# Reading a Binding Site Through Its Substitutions: An Antibody Fv Against an XRE-Family Regulator

## The target and its site

The target is a transcriptional regulator of the XRE family from Cyanophyceae, possibly a single domain of the full protein. Regulators of this family typically bind DNA through a helix-turn-helix fold.

Target sequence: MFLTATRMDMKELREKAGLSAEEAAFKLGVAHSTIRNWESGKTEPSLGVTKISELLRLYQCTFEQLEEAVRETRTKIH

The binder is an antibody Fv, a VH paired with a VL. The starting design is this one:

Starting design: VH: QVQLVQSGAEVKKPGASVKVSCKASGYTFSDHRITWVRQAPGQGLEWMGWIWQYFDLTNYAQRLQGRVTMTTDTSTSTAYMELRSLRSDDTAVYYCARITPLPGNYIYYYFDPWGQGTLVTVSS VL: DIQMTQSPSSLSASVGDRVTITCRASQSVSNFLNWYQQKPGKAPKLLISAVSNLHSGVPSRFSGSGSGTDFTLTISSLQPDDFATYYCQQAFGKGYTFGQGTKLEIK

Folding the sequences together gives this model.
């Protein structure tokens, strides 16, 4: 049986995976500002398929959970 | 069958170091993090940290930061935990465990399976 | 680190009793909470994940509830095999901290 899903924004998803922004940027091969832009809702991940696959593995989430996090980040008033 | 098998009991003096091994079998070693938990005699479980061998990342409990090092040897599917500058209150059973995601819900984790435990006794 | 506090620290009960063990977090852990059972000389065993999800092979007399900061493990009718120490564990933050344990004893 599926349990009640926890809705997370992009920053929460990274932090749940136990990653600092610096660690995530380094392991993904992106600038620190790229992580900040994702988490502020200025941009979303726009990466090649293999890099998205590594993002999912690093953030320990499904594609659907990443998509939800992107949507949650955009709709939140910070 | 997924198993974690730990090295044998150790007796150490204060100020020494100990390195406990945890050999994994029955799954792809790099797919899951390994965590360490200790339990002093008659006491509860204390989470020590985890290592994520695939990404070469570690996260240590704040109380142990600076004294603990977790490593792996992927060629032998073995995790190691080293605790330095031992004190008598480090006497405990040390467990390794696999951090396992709930199927279909990767953001939910639990510890399963556990190793059998390794007694480390620190006495003067 | 998130502190997890269990209540009571120990409990005496008889076979057939309904037993309730509580766990409180120092800050919200949402529904990222697990329960483990440990018998003397053995490693802990997972009972419940994500507050209320019974692990494979766990009897239905075990149940979990709660959210946020307050959580409960219930055994509806205590059996001889249930005398053990029980631990809650938060899995919300980057660490995975445990409660101090509740020892469940016969009588």

Numbering runs sequentially along each chain, not by an antibody scheme. The site combines helix residues, among them Glu12, Lys16, Lys27, Glu54 and Arg57, with loop residues such as Met1, Leu3, Thr6, Met8 and Gln60. It offers charges of both signs beside greasy patches.

Every structure and every binding outcome here is computed, not measured, and whether any of these designs really binds is unknown. Each design is compared with the incumbent, the best one so far. The first incumbent is the starting design, which has no confidently predicted pose, so its contacts can't be described.

## CDR-H2 and CDR-H3 in the starting design

VH p.Tyr54Glu replaces an aromatic side chain in CDR-H2 with an acidic one. What Tyr54 touches is not yet known. Might this variant be expected to bind the target more poorly? No; predicted binding is about the same, and the incumbent stays. The new design has no confident pose either, so contacts offer no explanation.

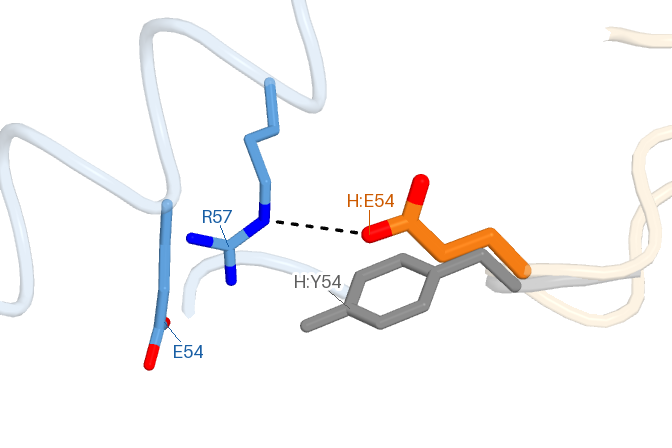
VH p.Tyr54Glu, with the old side chain in gray, the new one in orange and the target's Glu54 and Arg57 in blue. Only one of the repeated predictions is pictured each time, with dashes for its possible hydrogen bonds; the text goes by what most predictions agree on, which may be fewer bonds.

Two VH substitutions come next: p.Leu57Phe in CDR-H2 and p.Ile107Thr in CDR-H3. Neither original residue has a contact that can be trusted. Keep the pair, cut it, or stay indifferent? Cut; binding is predicted to worsen, and the incumbent stands. The pose remains uncertain, so the loss can't be divided between the larger Phe57 and the more polar Thr107.

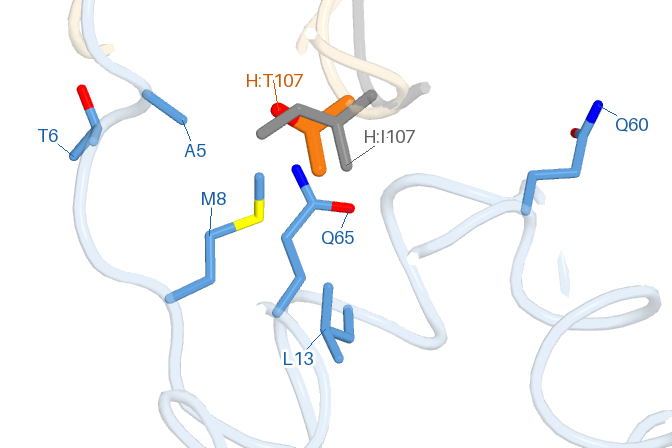
VH p.Ile107Thr in CDR-H3, near target residues including Met8, Leu13, Gln60 and Gln65.

## CDR-L3

In VL, p.Phe92Trp exchanges one aromatic residue for a larger one. Phe92 has no contact that can be described with confidence. Is the substitution affinity-enhancing, affinity-reducing or affinity-neutral? Affinity-enhancing, by prediction, and this design becomes the incumbent. Trp92 now packs against the target's Met8 and Lys16. Its broad aromatic surface probably suits a greasy side chain next to a long lysine.

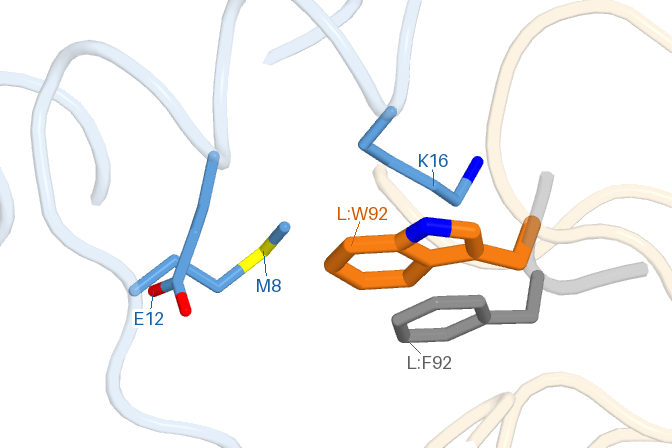
VL p.Phe92Trp, with the target's Met8, Glu12 and Lys16.

With a pose to read, VH Tyr54 is seen to hydrogen-bond with the target's Glu54 and pack against Glu54 and Arg57. VL Ala91 makes a backbone hydrogen bond to the target's Lys16. The next design changes both, with VH p.Tyr54Arg and VL p.Ala91Pro. Beneficial, detrimental or neutral? Detrimental, and heavily so in the prediction; the incumbent stays. The confident pose disappears. Arg54 would bring positive charge near the target's Arg57, and proline could disturb the CDR-L3 backbone, but the two effects can't be separated.

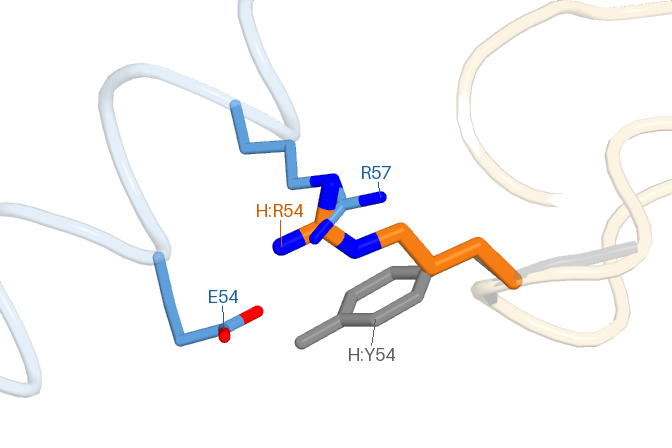
VH p.Tyr54Arg, laid onto the earlier design's pose, with the target's Glu54 and Arg57.

## Along CDR-H2

VH p.Gln53Ala trims a polar side chain that has no steady contact with the target. Quick question: does it make the binder bind better? No, binding is predicted to stay about the same, and the incumbent is kept. Ala53 touches nothing steadily either, which fits a flat result. Elsewhere, VH Trp50 and Asn59 gain contacts with the target's Gly18, while VL Trp92 loses its packing on Lys16.

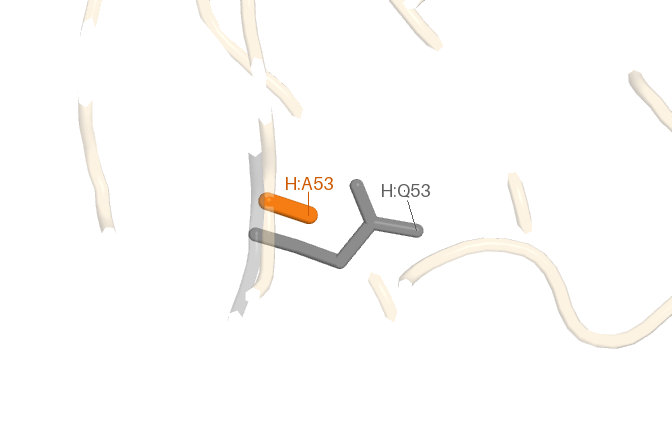
VH p.Gln53Ala, with no target residue close enough to be drawn.

VH p.Tyr54Val returns to position 54, this time alone. Tyr54 still has its hydrogen bond to the target's Glu54 and its packing on Glu54 and Arg57. Should the valine go into an affinity-maturation round? No; it is predicted to undermine binding badly, and the incumbent remains. No confident pose survives. Valine has neither the aromatic ring nor the polar group of tyrosine, which likely accounts for much of the loss.

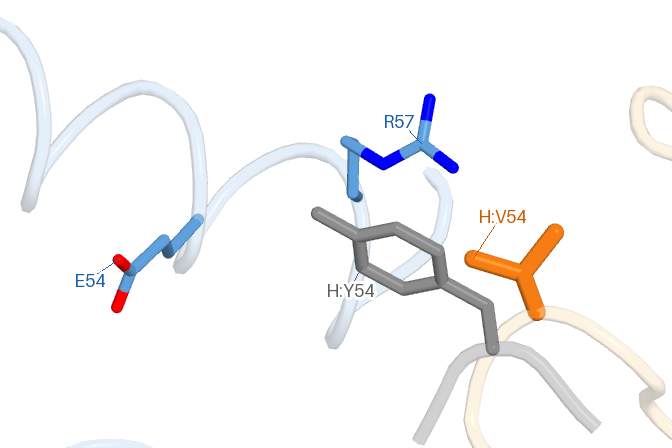
VH p.Tyr54Val, with the target's Glu54 and Arg57.

VH p.Thr58Asn swaps one polar residue for another at a position without steady target contact. Might this variant bind more poorly? No; binding should be similar, according to the prediction, and the incumbent holds. Asn58 makes no steady contact either, so the side chain probably matters little to the interface.

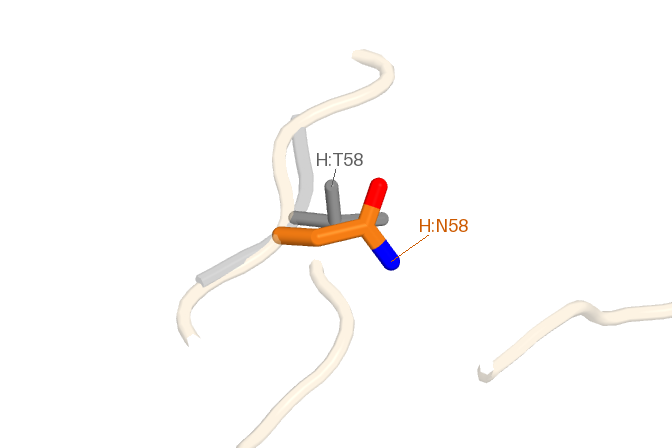
VH p.Thr58Asn, with no target residue close enough to be drawn.

## CDR-L1 and the loops around it

In CDR-L1, VL Phe32 packs against the target's Thr6, Met8 and Lys16. The substitution p.Phe32Thr puts a small polar residue there. Keep, cut or indifferent? Cut; binding is predicted to worsen, and the incumbent stays. Thr32 retains only the packing on Lys16. New contacts form elsewhere, including VH Ile107 on the target's Met8, but they don't appear to make up for the lost aromatic surface.

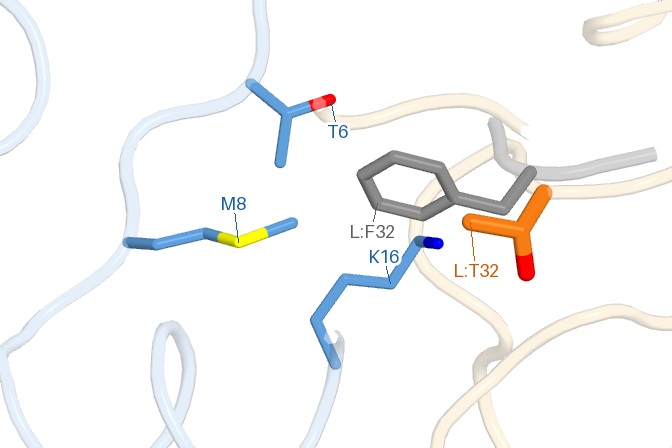
VL p.Phe32Thr, with the target's Thr6, Met8 and Lys16.

Three substitutions now arrive together: VH p.Thr58Ala in CDR-H2, VH p.Pro103Tyr in CDR-H3 and VL p.Gly93Glu in CDR-L3. Thr58 and Pro103 have no steady target contacts, while Gly93 shares a backbone-to-backbone hydrogen bond with the target's Lys16. Affinity-enhancing, reducing or neutral? Strongly affinity-reducing, in the prediction, so the incumbent stands. The confident pose is lost. Gly93 had the only direct contact of the three, yet nothing here isolates its share of the damage.

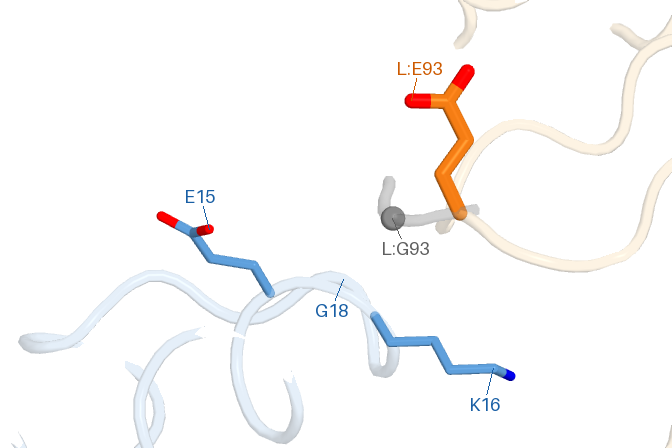
VL p.Gly93Glu, with the target's Glu15, Lys16 and Gly18.

## From CDR-H2 to the CDR-H3 tip

VH Phe55 packs on the target's Arg57 and Leu58, and its backbone hydrogen-bonds to Lys27. The substitution p.Phe55Trp enlarges the ring. Beneficial, detrimental or neutral? Neutral; predicted binding is about level, and the incumbent is retained. Trp55 keeps all those contacts and adds packing on Lys27, but VH Tyr54 loses its contacts with the target's Glu54. Gains and losses may roughly cancel.

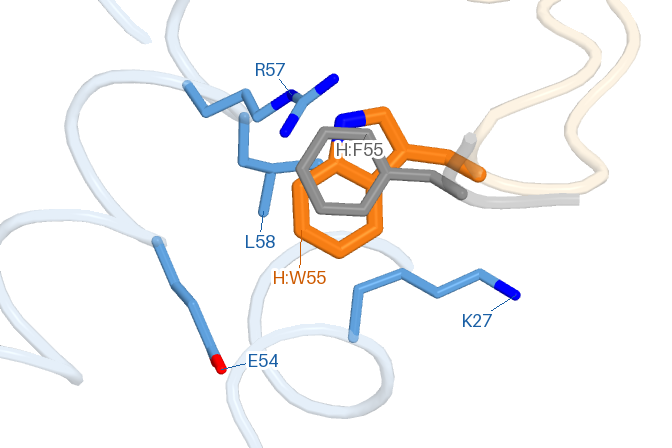
VH p.Phe55Trp, with the target's Lys27, Glu54, Arg57 and Leu58.

At the CDR-H3 tip, VH Tyr106 packs on the target's Thr62. The substitution p.Tyr106Pro puts a compact, rigid residue in its place. Does it make the binder bind better? Yes, predicted binding goes up, and this design is the new incumbent. Pro106 packs on Gln60, Cys61 and Thr62. Several neighbouring contacts also shift, some gained and some lost, so the closer fit of proline is only a likely part of the reason.

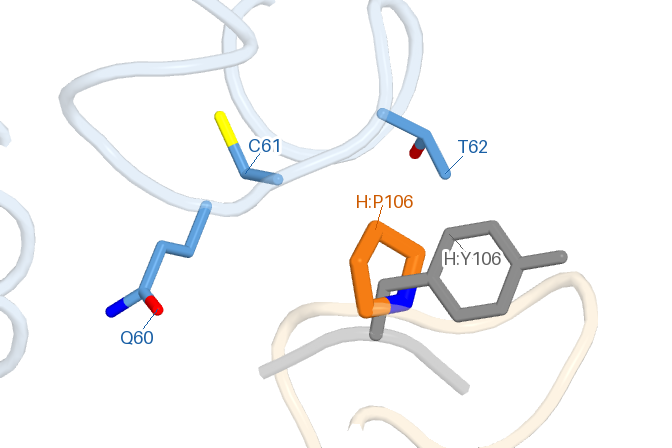
VH p.Tyr106Pro, with the target's Gln60, Cys61 and Thr62.

## CDR-L1 and the middle of CDR-H3

Two VL substitutions come as a pair: p.Ser30Arg in CDR-L1 and p.Lys94Arg in CDR-L3. Ser30 only grazes the target's Thr6, and Lys94 has no steady contact. Should the pair go into an affinity-maturation round? Yes; it is predicted to boost binding, and it becomes the incumbent. Arg30 forms a salt bridge with the target's Glu12, hydrogen-bonds to the backbone of Arg7 and packs on Thr6, though it also sits near the like-charged Lys76. Arg94 still touches nothing steadily. The new salt bridge makes Arg30 the likelier contributor, but the pair was not split.

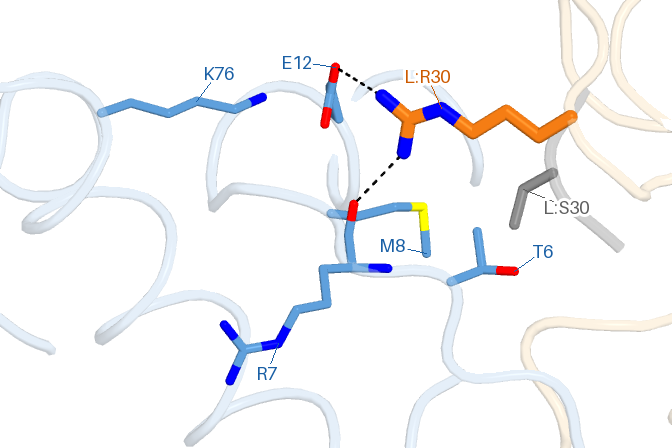
VL p.Ser30Arg, with target residues including Thr6, Arg7, Glu12 and Lys76.

The next design combines VH p.Gln53Ala, VH p.Ile107Leu and VL p.Gly95Ser. Gln53 and Gly95 lack steady contacts. Ile107 packs on the target's Met8, Cys61 and Gln65, and its backbone hydrogen-bonds with Lys16 and Gln60. Might this variant bind more poorly? No; it should bind better, by prediction, and it takes over as incumbent. Leu107 packs on Met8, Leu13 and Gln65 and keeps the backbone bond to Lys16, but loses the one with Gln60. Other VH contacts disappear too, so the contacts don't clearly explain the gain. Gln53Ala was flat alone, but the other two remain unseparated.

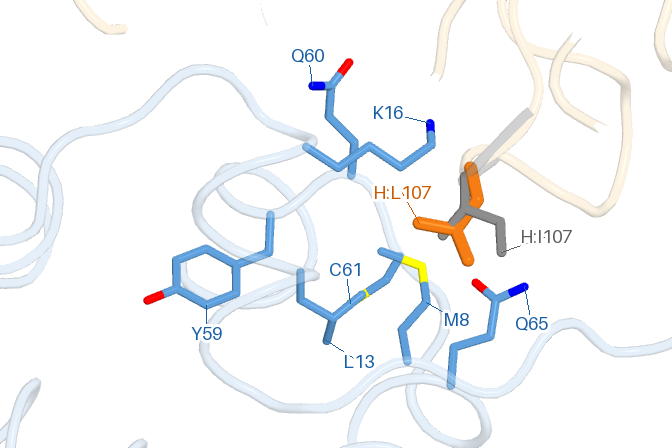
VH p.Ile107Leu, with target residues including Met8, Leu13, Lys16 and Gln65.

## Across both chains

Another triple follows: VH p.Pro106Leu, VL p.Asn31Ser and VL p.Trp92Asn. Pro106 packs on the target's Gln60, Cys61 and Thr62; Asn31 grazes Thr6; Trp92 packs on Met8, Glu12 and Lys16. Keep, cut or indifferent? Cut; predicted binding worsens, and the incumbent stays. Leu106 drops Gln60, Ser31 has no steady contact, and Asn92 merely brushes Lys16. Losing the large aromatic surface of Trp92 is a plausible cause, though the triple doesn't prove it.

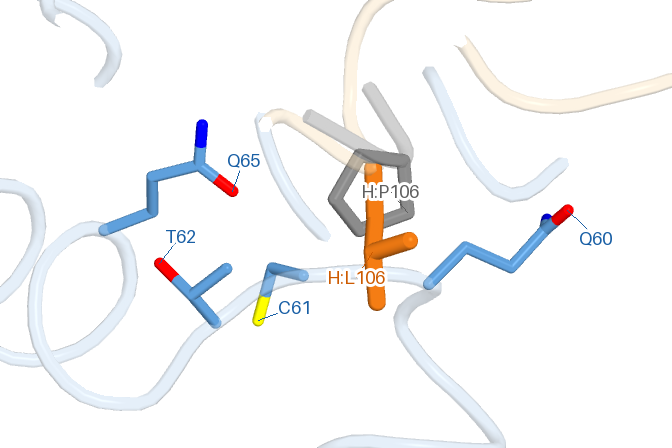
VH p.Pro106Leu, with the target's Gln60, Cys61, Thr62 and Gln65.

VH p.Tyr54Asp and VH p.Asn59Asp add two acidic residues to CDR-H2. Tyr54 has its usual contacts with the target's Glu54 and Arg57, while Asn59 barely reaches Gly18. Enhancing, reducing or neutral? Affinity-reducing by a wide margin, in the prediction, and the incumbent stands. Asp54 does form a salt bridge with Arg57, but its contacts with Glu54 are gone, and two negative charges so close would be expected to repel. Asp59 still barely reaches Gly18, and its share is unknown.

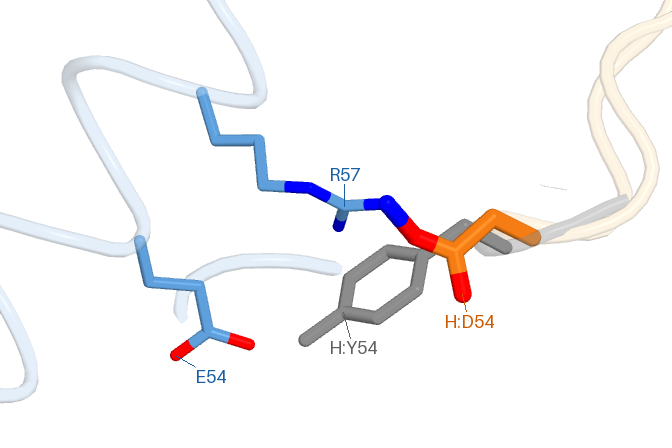
VH p.Tyr54Asp, with the target's Glu54 and Arg57.

VL p.Asn31Ser now appears alone, shortening a CDR-L1 residue that only grazes the target's Thr6. Beneficial, detrimental or neutral? Neutral; predicted binding is about the same, and the incumbent is unchanged. Ser31 has no steady contact, which fits the small effect. It also suggests that the earlier triple's loss came mainly from Pro106Leu, Trp92Asn or both.

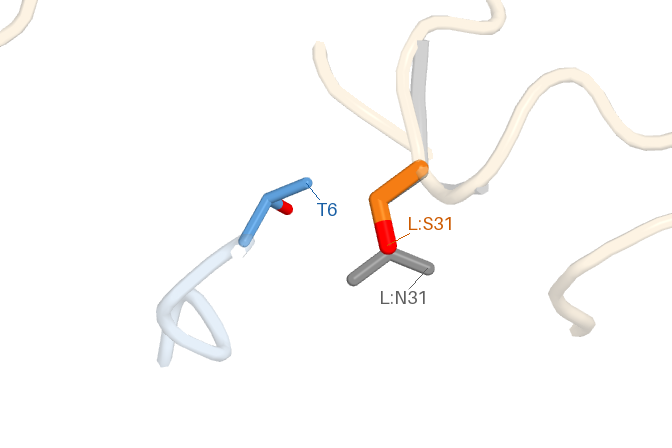
VL p.Asn31Ser, with the target's Thr6.

## The complete interface

The best design overall is the one that introduced Leu107. It carries VH Gln53Ala, Tyr106Pro and Ile107Leu, with VL Ser30Arg, Phe92Trp, Lys94Arg and Gly95Ser. It is predicted to bind far better than the starting design, and its modelled pose is confident.

Final design: VH: QVQLVQSGAEVKKPGASVKVSCKASGYTFSDHRITWVRQAPGQGLEWMGWIWAYFDLTNYAQRLQGRVTMTTDTSTSTAYMELRSLRSDDTAVYYCARITPLPGNPLYYYFDPWGQGTLVTVSS VL: DIQMTQSPSSLSASVGDRVTITCRASQSVRNFLNWYQQKPGKAPKLLISAVSNLHSGVPSRFSGSGSGTDFTLTISSLQPDDFATYYCQQAWGRSYTFGQGTKLEIK

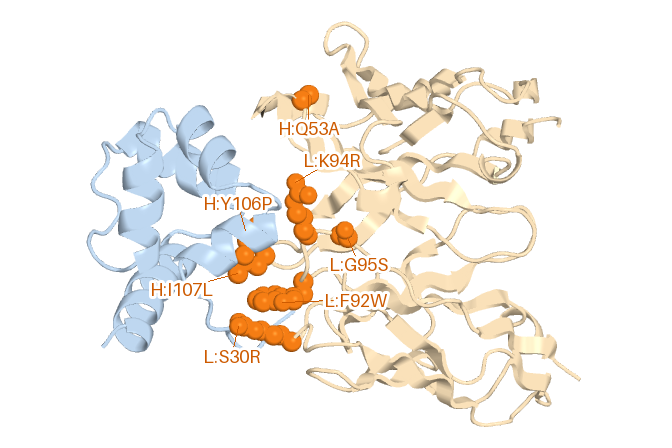
The whole final complex, with the target in pale blue, the binder in pale orange and the side chains that differ from the start as orange spheres.

## What this target wants from a binder

The predictions favor a tyrosine at VH 54, where it meets the target's Glu54 and Arg57. Valine alone is heavily penalised, and the designs carrying arginine or aspartate fare just as badly, though each had a companion. Glutamate looked neutral only in the starting design, where no pose was reliable. Next door, VH 55 wants an aromatic ring, and phenylalanine and tryptophan serve about equally.

VL 32 and 92 favor aromatic side chains over the target's Met8 and Lys16. Tryptophan beats phenylalanine at 92, while threonine costs binding at 32. At VL 30, arginine is a promising partner for the target's Glu12, with some doubt because it came with Lys94Arg.

In CDR-H3, proline is favored over tyrosine at VH 106; leucine there was tested only in a losing triple. VH 107 seems to want a greasy side chain: leucine appears in a winning combination and threonine in a losing one, neither tested alone.

VH 53, VH 58 and VL 31 look tolerant of the single changes tried, so they are weak places to seek gains. The clearest things to avoid are removing the tyrosine at VH 54 and shrinking the aromatic residue at VL 32. Changes at VL 91 and 93, whose backbones meet the target's Lys16, also call for caution, since both appeared in designs that lost their confident pose.